Q: What chemical problem does this site pose?

A: On the HigA family addiction module antidote protein from Desulfovibrionaceae, greasy side chains lie beside charged ones and loop backbone. A binder must cover the former without stranding polar groups. All structures and outcomes here are computed and would need experimental confirmation.

Q: The target is: MADFTPIHPGEVLLKDFIEPLEVSHDKLAADLCTSEQHMGEIITGNRSITVETAMRLASFFGTSPQFWLNMQHQYDLVVFQKNNGGNGC

The 63-residue starting binder is: SKKYRSIFIKDKNGTLVALVPFYIEEDEEITEELIEELIQKGIQLNGGLTEEQIEQVRKALLN

Predicted structure:
């Protein structure tokens, strides 16, 4: 029950796609039109997945773009709720 | 001691449209209560799931 911590979409990218498929980080960063540093920030949860990145990830991995965007959206909502006690102002 | 697992949810064309990622202890039993919790997390994560998609999650956890 102590696993209510939200999972950032970058962790999913790493654990379900990059690692199992043995994707080269430099090639993926190039296909995302970004630097390896920028991609690393996504993977560690320090940078959001944008619409452009989601579209490129969808093309690269054969997902829908919403696959990535929904995860980012929900991560942001959960983090906001934890920081603000849900409905508090 | 926790292990990463995920359940992929596909549409009728086989496209990955959602997933349920989670951490679980290696010796933790997959109980009905855990299955229902993971279904609720999947619904929350994806803004809803169809009954067919919920069944994908249930089947993955029972097998």

Binder Tyr4 touches target Lys15 and hydrogen-bonds to Asp16, while binder Val17 grazes Ser64 and Phe67. How do histidine in place of Tyr4 and alanine in place of Val17 affect the bound state?

A: It is predicted to be greatly destabilised. Histidine still bonds to target Asp16, but the binder shifts, losing a backbone bond to Ser64. Either mutation could be responsible.

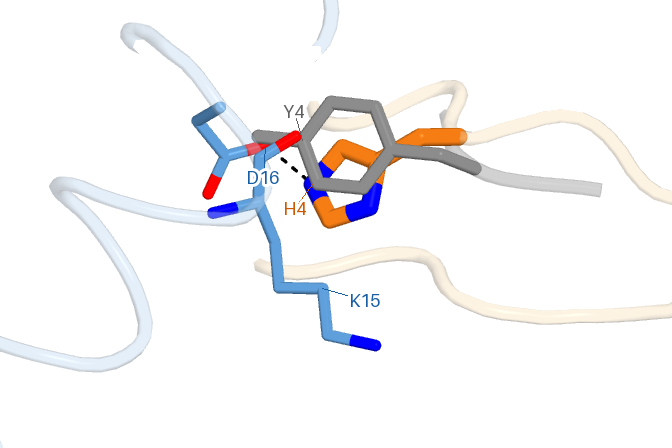
Histidine replacing Tyr4 near target Lys15 and Asp16, with the old binder overlaid on the new pose (old side chain gray, new orange, target blue). The close-ups each come from a single predicted structure, whose polar contacts are dashed; the discussion ignores those that don't recur across predictions.

Q: Binder Leu19 touches target Val12, Phe67 and Met71; Pro21 touches Ile7 and Val12; Leu45 touches Met71 and Gln74. Briefly: alanine, isoleucine and tyrosine in their respective places, and binding?

A: Little predicted effect. Alanine loses target Val12, isoleucine keeps proline's partners, and tyrosine trades Met71 for Val78. Gains and losses may cancel. The starting binder remains the working design.

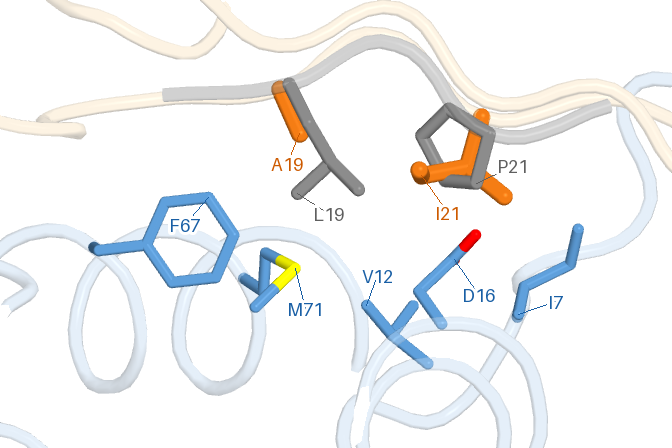
Alanine replacing Leu19 and isoleucine replacing Pro21, near target Ile7, Val12 and Phe67.

Q: Binder Leu16 rests against target Phe17, Thr63 and Phe67. With alanine in its place, is affinity lost?

A: No, predicted affinity is preserved. Contact with target Phe17 goes, but the backbone bond to Ser64 survives and may matter more than bulk. Leucine stays.

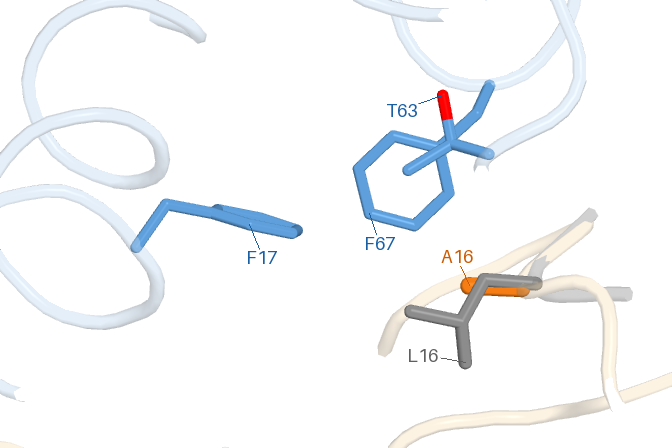
Alanine replacing Leu16, near target Phe17, Thr63 and Phe67.

Q: Besides those Leu19 and Leu45 contacts, binder Glu37 brushes target Met1. With methionine in place of Leu19, aspartate in place of Glu37 and isoleucine in place of Leu45, is the complex more or less stable?

A: More stable, as modelled, and this becomes the working design. Methionine keeps leucine's partners, isoleucine keeps target Met71, and aspartate also grazes Phe4. Flexible methionine may fit the greasy patch better, but no mutation is isolated.

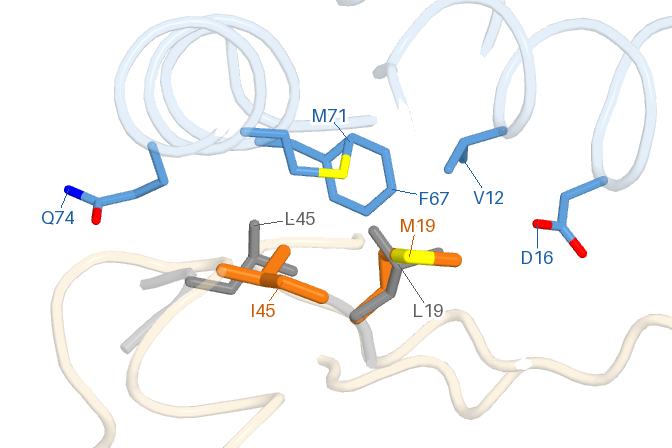
Methionine replacing Leu19 and isoleucine replacing Leu45, near target Val12, Phe67 and Met71.

Q: Binder Leu38 skims target Ala2. What does valine in its place do to the bound state?

A: It is essentially unaltered in the prediction. Valine meets target Phe4, perhaps offsetting contacts lost elsewhere, and is not kept.

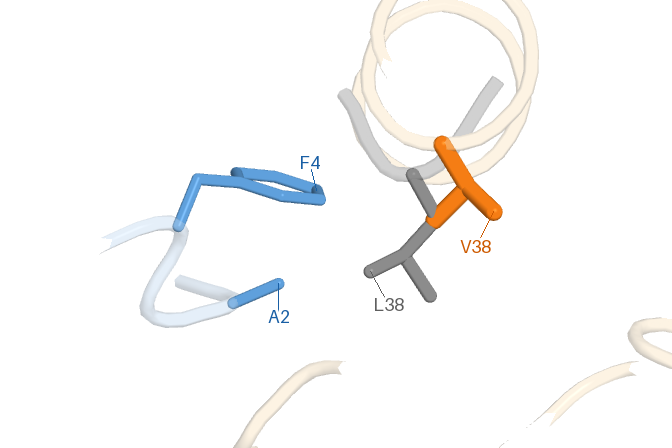
Valine replacing Leu38, near target Ala2 and Phe4.

Q: Binder Tyr4 bonds to target Asp16, while Val17 and Ala18 graze Phe67. Briefly: arginine in place of Tyr4, histidine in place of Val17, phenylalanine in place of Ala18, and binding?

A: Predicted binding is severely impaired, with no reliable placement of the binder. Two new rings may crowd its third strand, but the cause is uncertain.

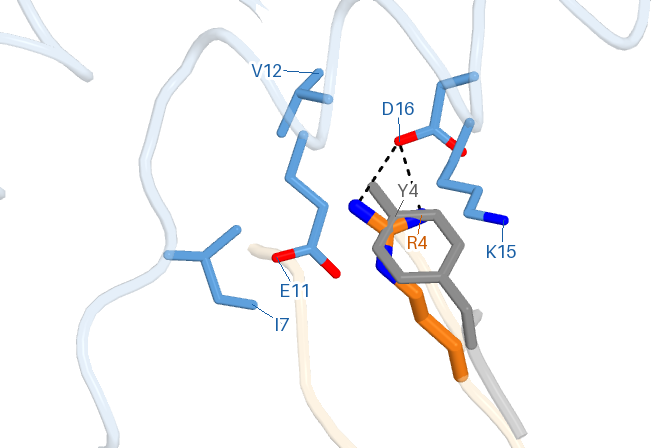
Arginine replacing Tyr4, near target Glu11, Lys15 and Asp16.

Q: Binder Phe8 lies against target Asp16 and Phe17, and Val17 skims Ser64 and Phe67. Do tyrosine in place of Phe8 and isoleucine in place of Val17 cost affinity?

A: Yes, predicted affinity falls. Tyrosine bonds to target Asp16 but leaves Phe17, while isoleucine's contacts stay faint. The lost aromatic packing may contribute.

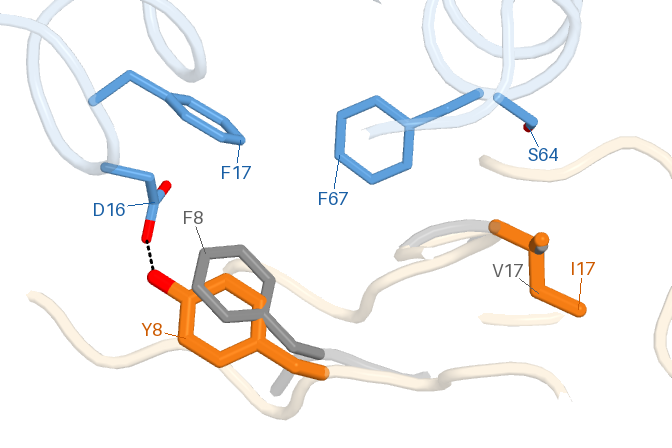
Tyrosine replacing Phe8 and isoleucine replacing Val17, near target Asp16, Phe17 and Phe67.

Q: Binder Tyr4 holds target Asp16, Pro21 covers Ile7 and Val12, and Lys41 touches Phe4 and bonds to Asp3's backbone. With arginine in place of Tyr4 and Lys41, and valine in place of Pro21, is the complex more or less stable?

A: Far less stable, by prediction. Binder Arg4 forms salt bridges with target Glu11 and Asp16, but Val21 loses Val12, Arg41 loses the backbone bond, and Tyr23 loses its packing. Those losses may outweigh the charge pairing.

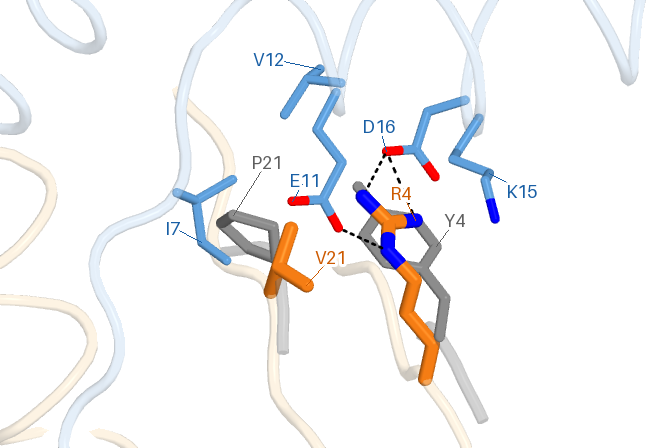
Arginine replacing Tyr4 and valine replacing Pro21, near target Ile7, Glu11 and Asp16.

Q: How does the bound state respond to valine alone in place of Pro21, over target Ile7 and Val12?

A: It is strongly destabilised in the model, so this mutation could explain the previous result. Both contacts persist, but binder Thr15 and Leu16 lose target Thr63. Proline may shape its loop, although isoleucine was tolerated in combination, so the reason stays unclear.

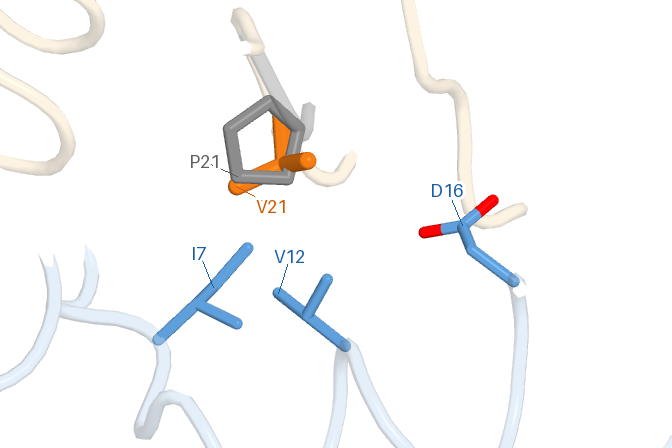
Valine replacing Pro21, near target Ile7 and Val12.

Q: Binder Tyr4 bonds to target Asp16, Leu16 reaches Phe17, and Glu33 has no lasting partner. Briefly: phenylalanine, valine and leucine in their respective places, and binding?

A: Predicted binding is impaired. Phenylalanine lacks the hydroxyl for target Asp16, valine misses Phe17, and leucine finds no steady contact. Since alanine was tolerated at binder position 16, the missing hydroxyl is a plausible suspect.

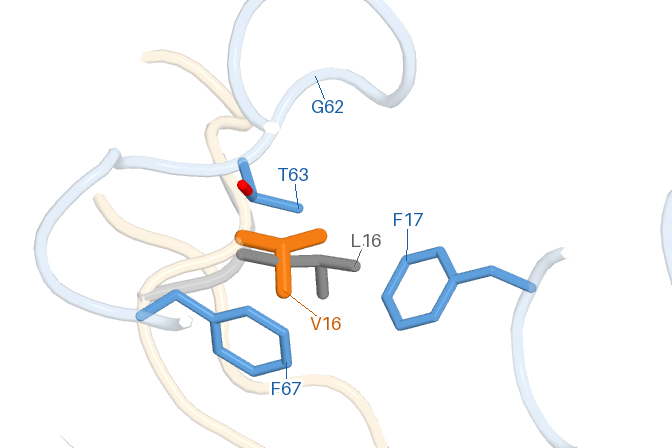
Valine replacing Leu16, near target Phe17, Thr63 and Phe67.

Q: Binder Met19 covers target Val12, Phe67 and Met71. Does glutamine in its place lose affinity?

A: No, computed affinity is about the same. Glutamine keeps target Phe67 and Met71, suggesting this position tolerates some polarity. Methionine stays.

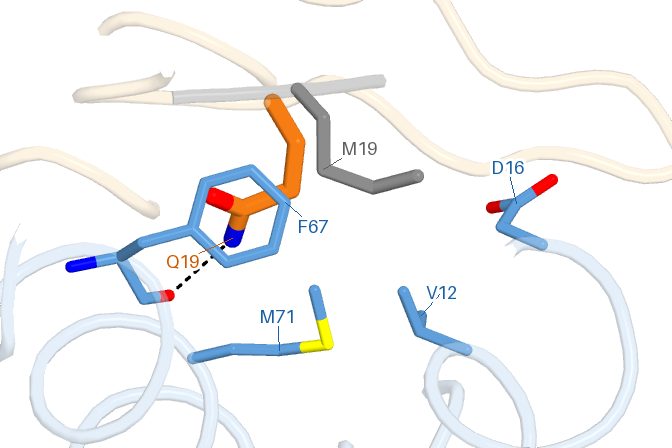
Glutamine replacing Met19, near target Val12, Phe67 and Met71.

Q: Binder Phe22 grazes target Ile7, Glu28 grazes Met1, and Ile45 touches Met71. With tyrosine in place of Phe22 and Glu28, and methionine in place of Ile45, is the complex more or less stable?

A: Less stable, as predicted. Neither tyrosine gains a firm partner, and methionine only brushes target Met71 and nearby residues. Looser packing may contribute.

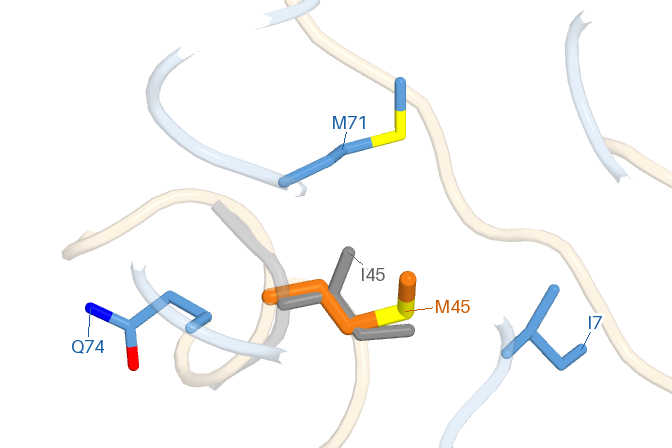
Methionine replacing Ile45, near target Ile7, Met71 and Gln74.

Q: Binder Ser6 hydrogen-bonds to target Asp16. What does tryptophan in its place do to the bound state?

A: It is predicted to be greatly destabilised, and no dependable binding arrangement emerges. The large ring probably cannot fit where the small hydroxyl did.

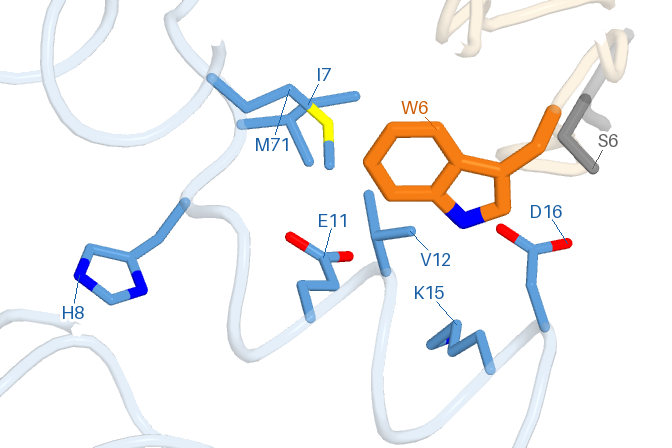
Tryptophan replacing Ser6, overlaid on the working design's pose near target Val12, Lys15 and Asp16.

Q: Binder Phe22 only skims target Ile7. Briefly: valine in its place, and binding?

A: It improves predicted binding and joins the working design. Valine has no steady target contact, so the effect seems indirect. Binder Lys41 gains target Ile7 and a bond to Thr5's backbone, but other packing is lost, so contacts explain this only partly.

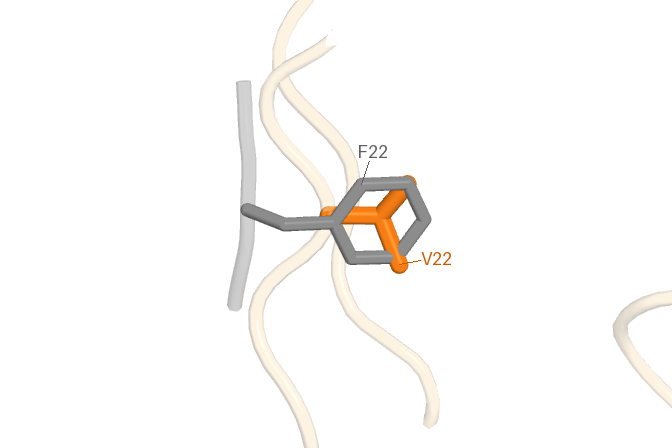
Valine replacing Phe22, with the old binder overlaid on the new pose and no target residue close enough to draw.

Q: Binder Tyr4 bonds to target Asp16, and Leu16 now touches Phe17 and Thr63. Do arginine in place of Tyr4 and isoleucine in place of Leu16 cost affinity?

A: No, predicted affinity rises, and both enter the working design. Positively charged arginine bridges target Glu11 and Asp16, while isoleucine recovers Phe67. Either could help, and arginine's earlier setbacks may reflect its accompanying mutations.

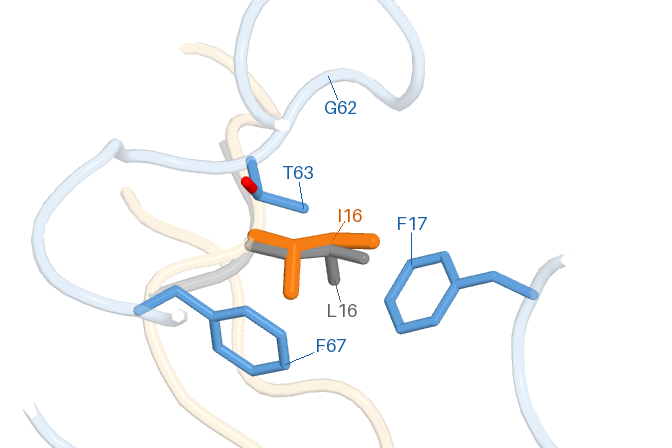
Isoleucine replacing Leu16, near target Phe17, Thr63 and Phe67.

Q: Binder Phe8 and Ile16 both touch target Phe17, and Ala18 grazes Phe67. With leucine in place of Phe8 and Ala18, and valine in place of Ile16, is the complex more or less stable?

A: Much less stable, in the prediction. Binder Leu8 only brushes target Phe17, Val16 loses it, and Leu18 adds no firm contact. Uncovering that ring from both sides may be costly.

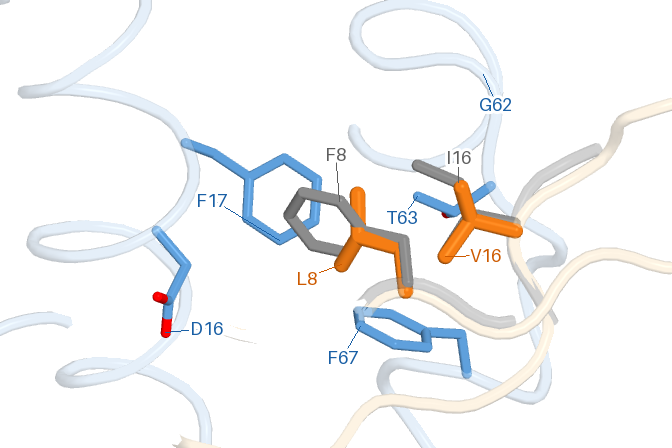
Leucine replacing Phe8 and valine replacing Ile16, near target Asp16, Phe17 and Phe67.

Q: Binder Ile45 now rests on target Ile7. How does leucine in its place affect the bound state?

A: It is predicted to be about unaltered. Leucine adds target Met71 while binder Lys41 loses Ile7, perhaps an even trade. Isoleucine stays.

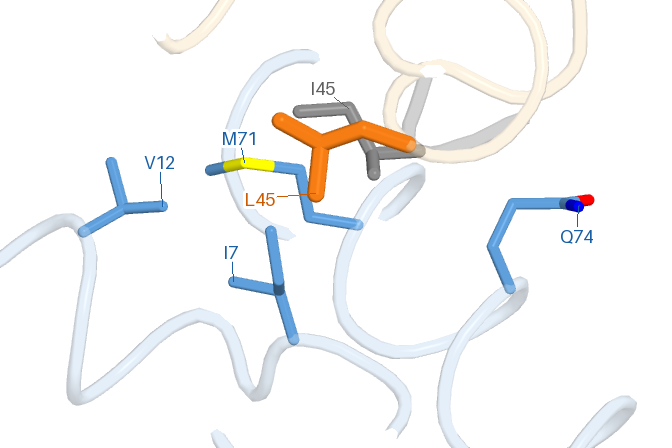
Leucine replacing Ile45, near target Ile7 and Met71.

Q: Which design is best overall?

A: The one carrying Arg4, Ile16, Met19, Val22, Asp37 and Ile45, with a confidently modelled interface and far better predicted binding than the start: SKKRRSIFIKDKNGTIVAMVPVYIEEDEEITEELIEDLIQKGIQINGGLTEEQIEQVRKALLN

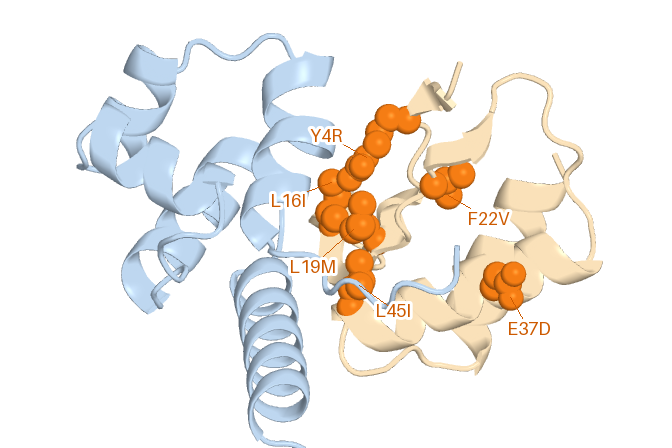
The final complex, with the target pale blue, the binder pale orange and side chains differing from the start as orange spheres.

Q: What does this target want from a binder?

A: The predictions favor hydrogen-bond donors facing target Asp16: small serine at binder position 6, and arginine at 4, which also reaches Glu11. They favor binder Phe8 and Ile16 against target Phe17, with position 16's backbone bonded to Gly62 and Ser64. Binder Met19 covers target Val12 and Phe67, though that position is forgiving. Target Ile7 takes binder Pro21, Lys41 and either isoleucine or leucine at 45.

Within the binder, they prefer valine to phenylalanine at 22 and disfavor tryptophan at 6 and valine at 21. Changes at 8, 17 and 18 also warrant caution, though they were only tried alongside other mutations.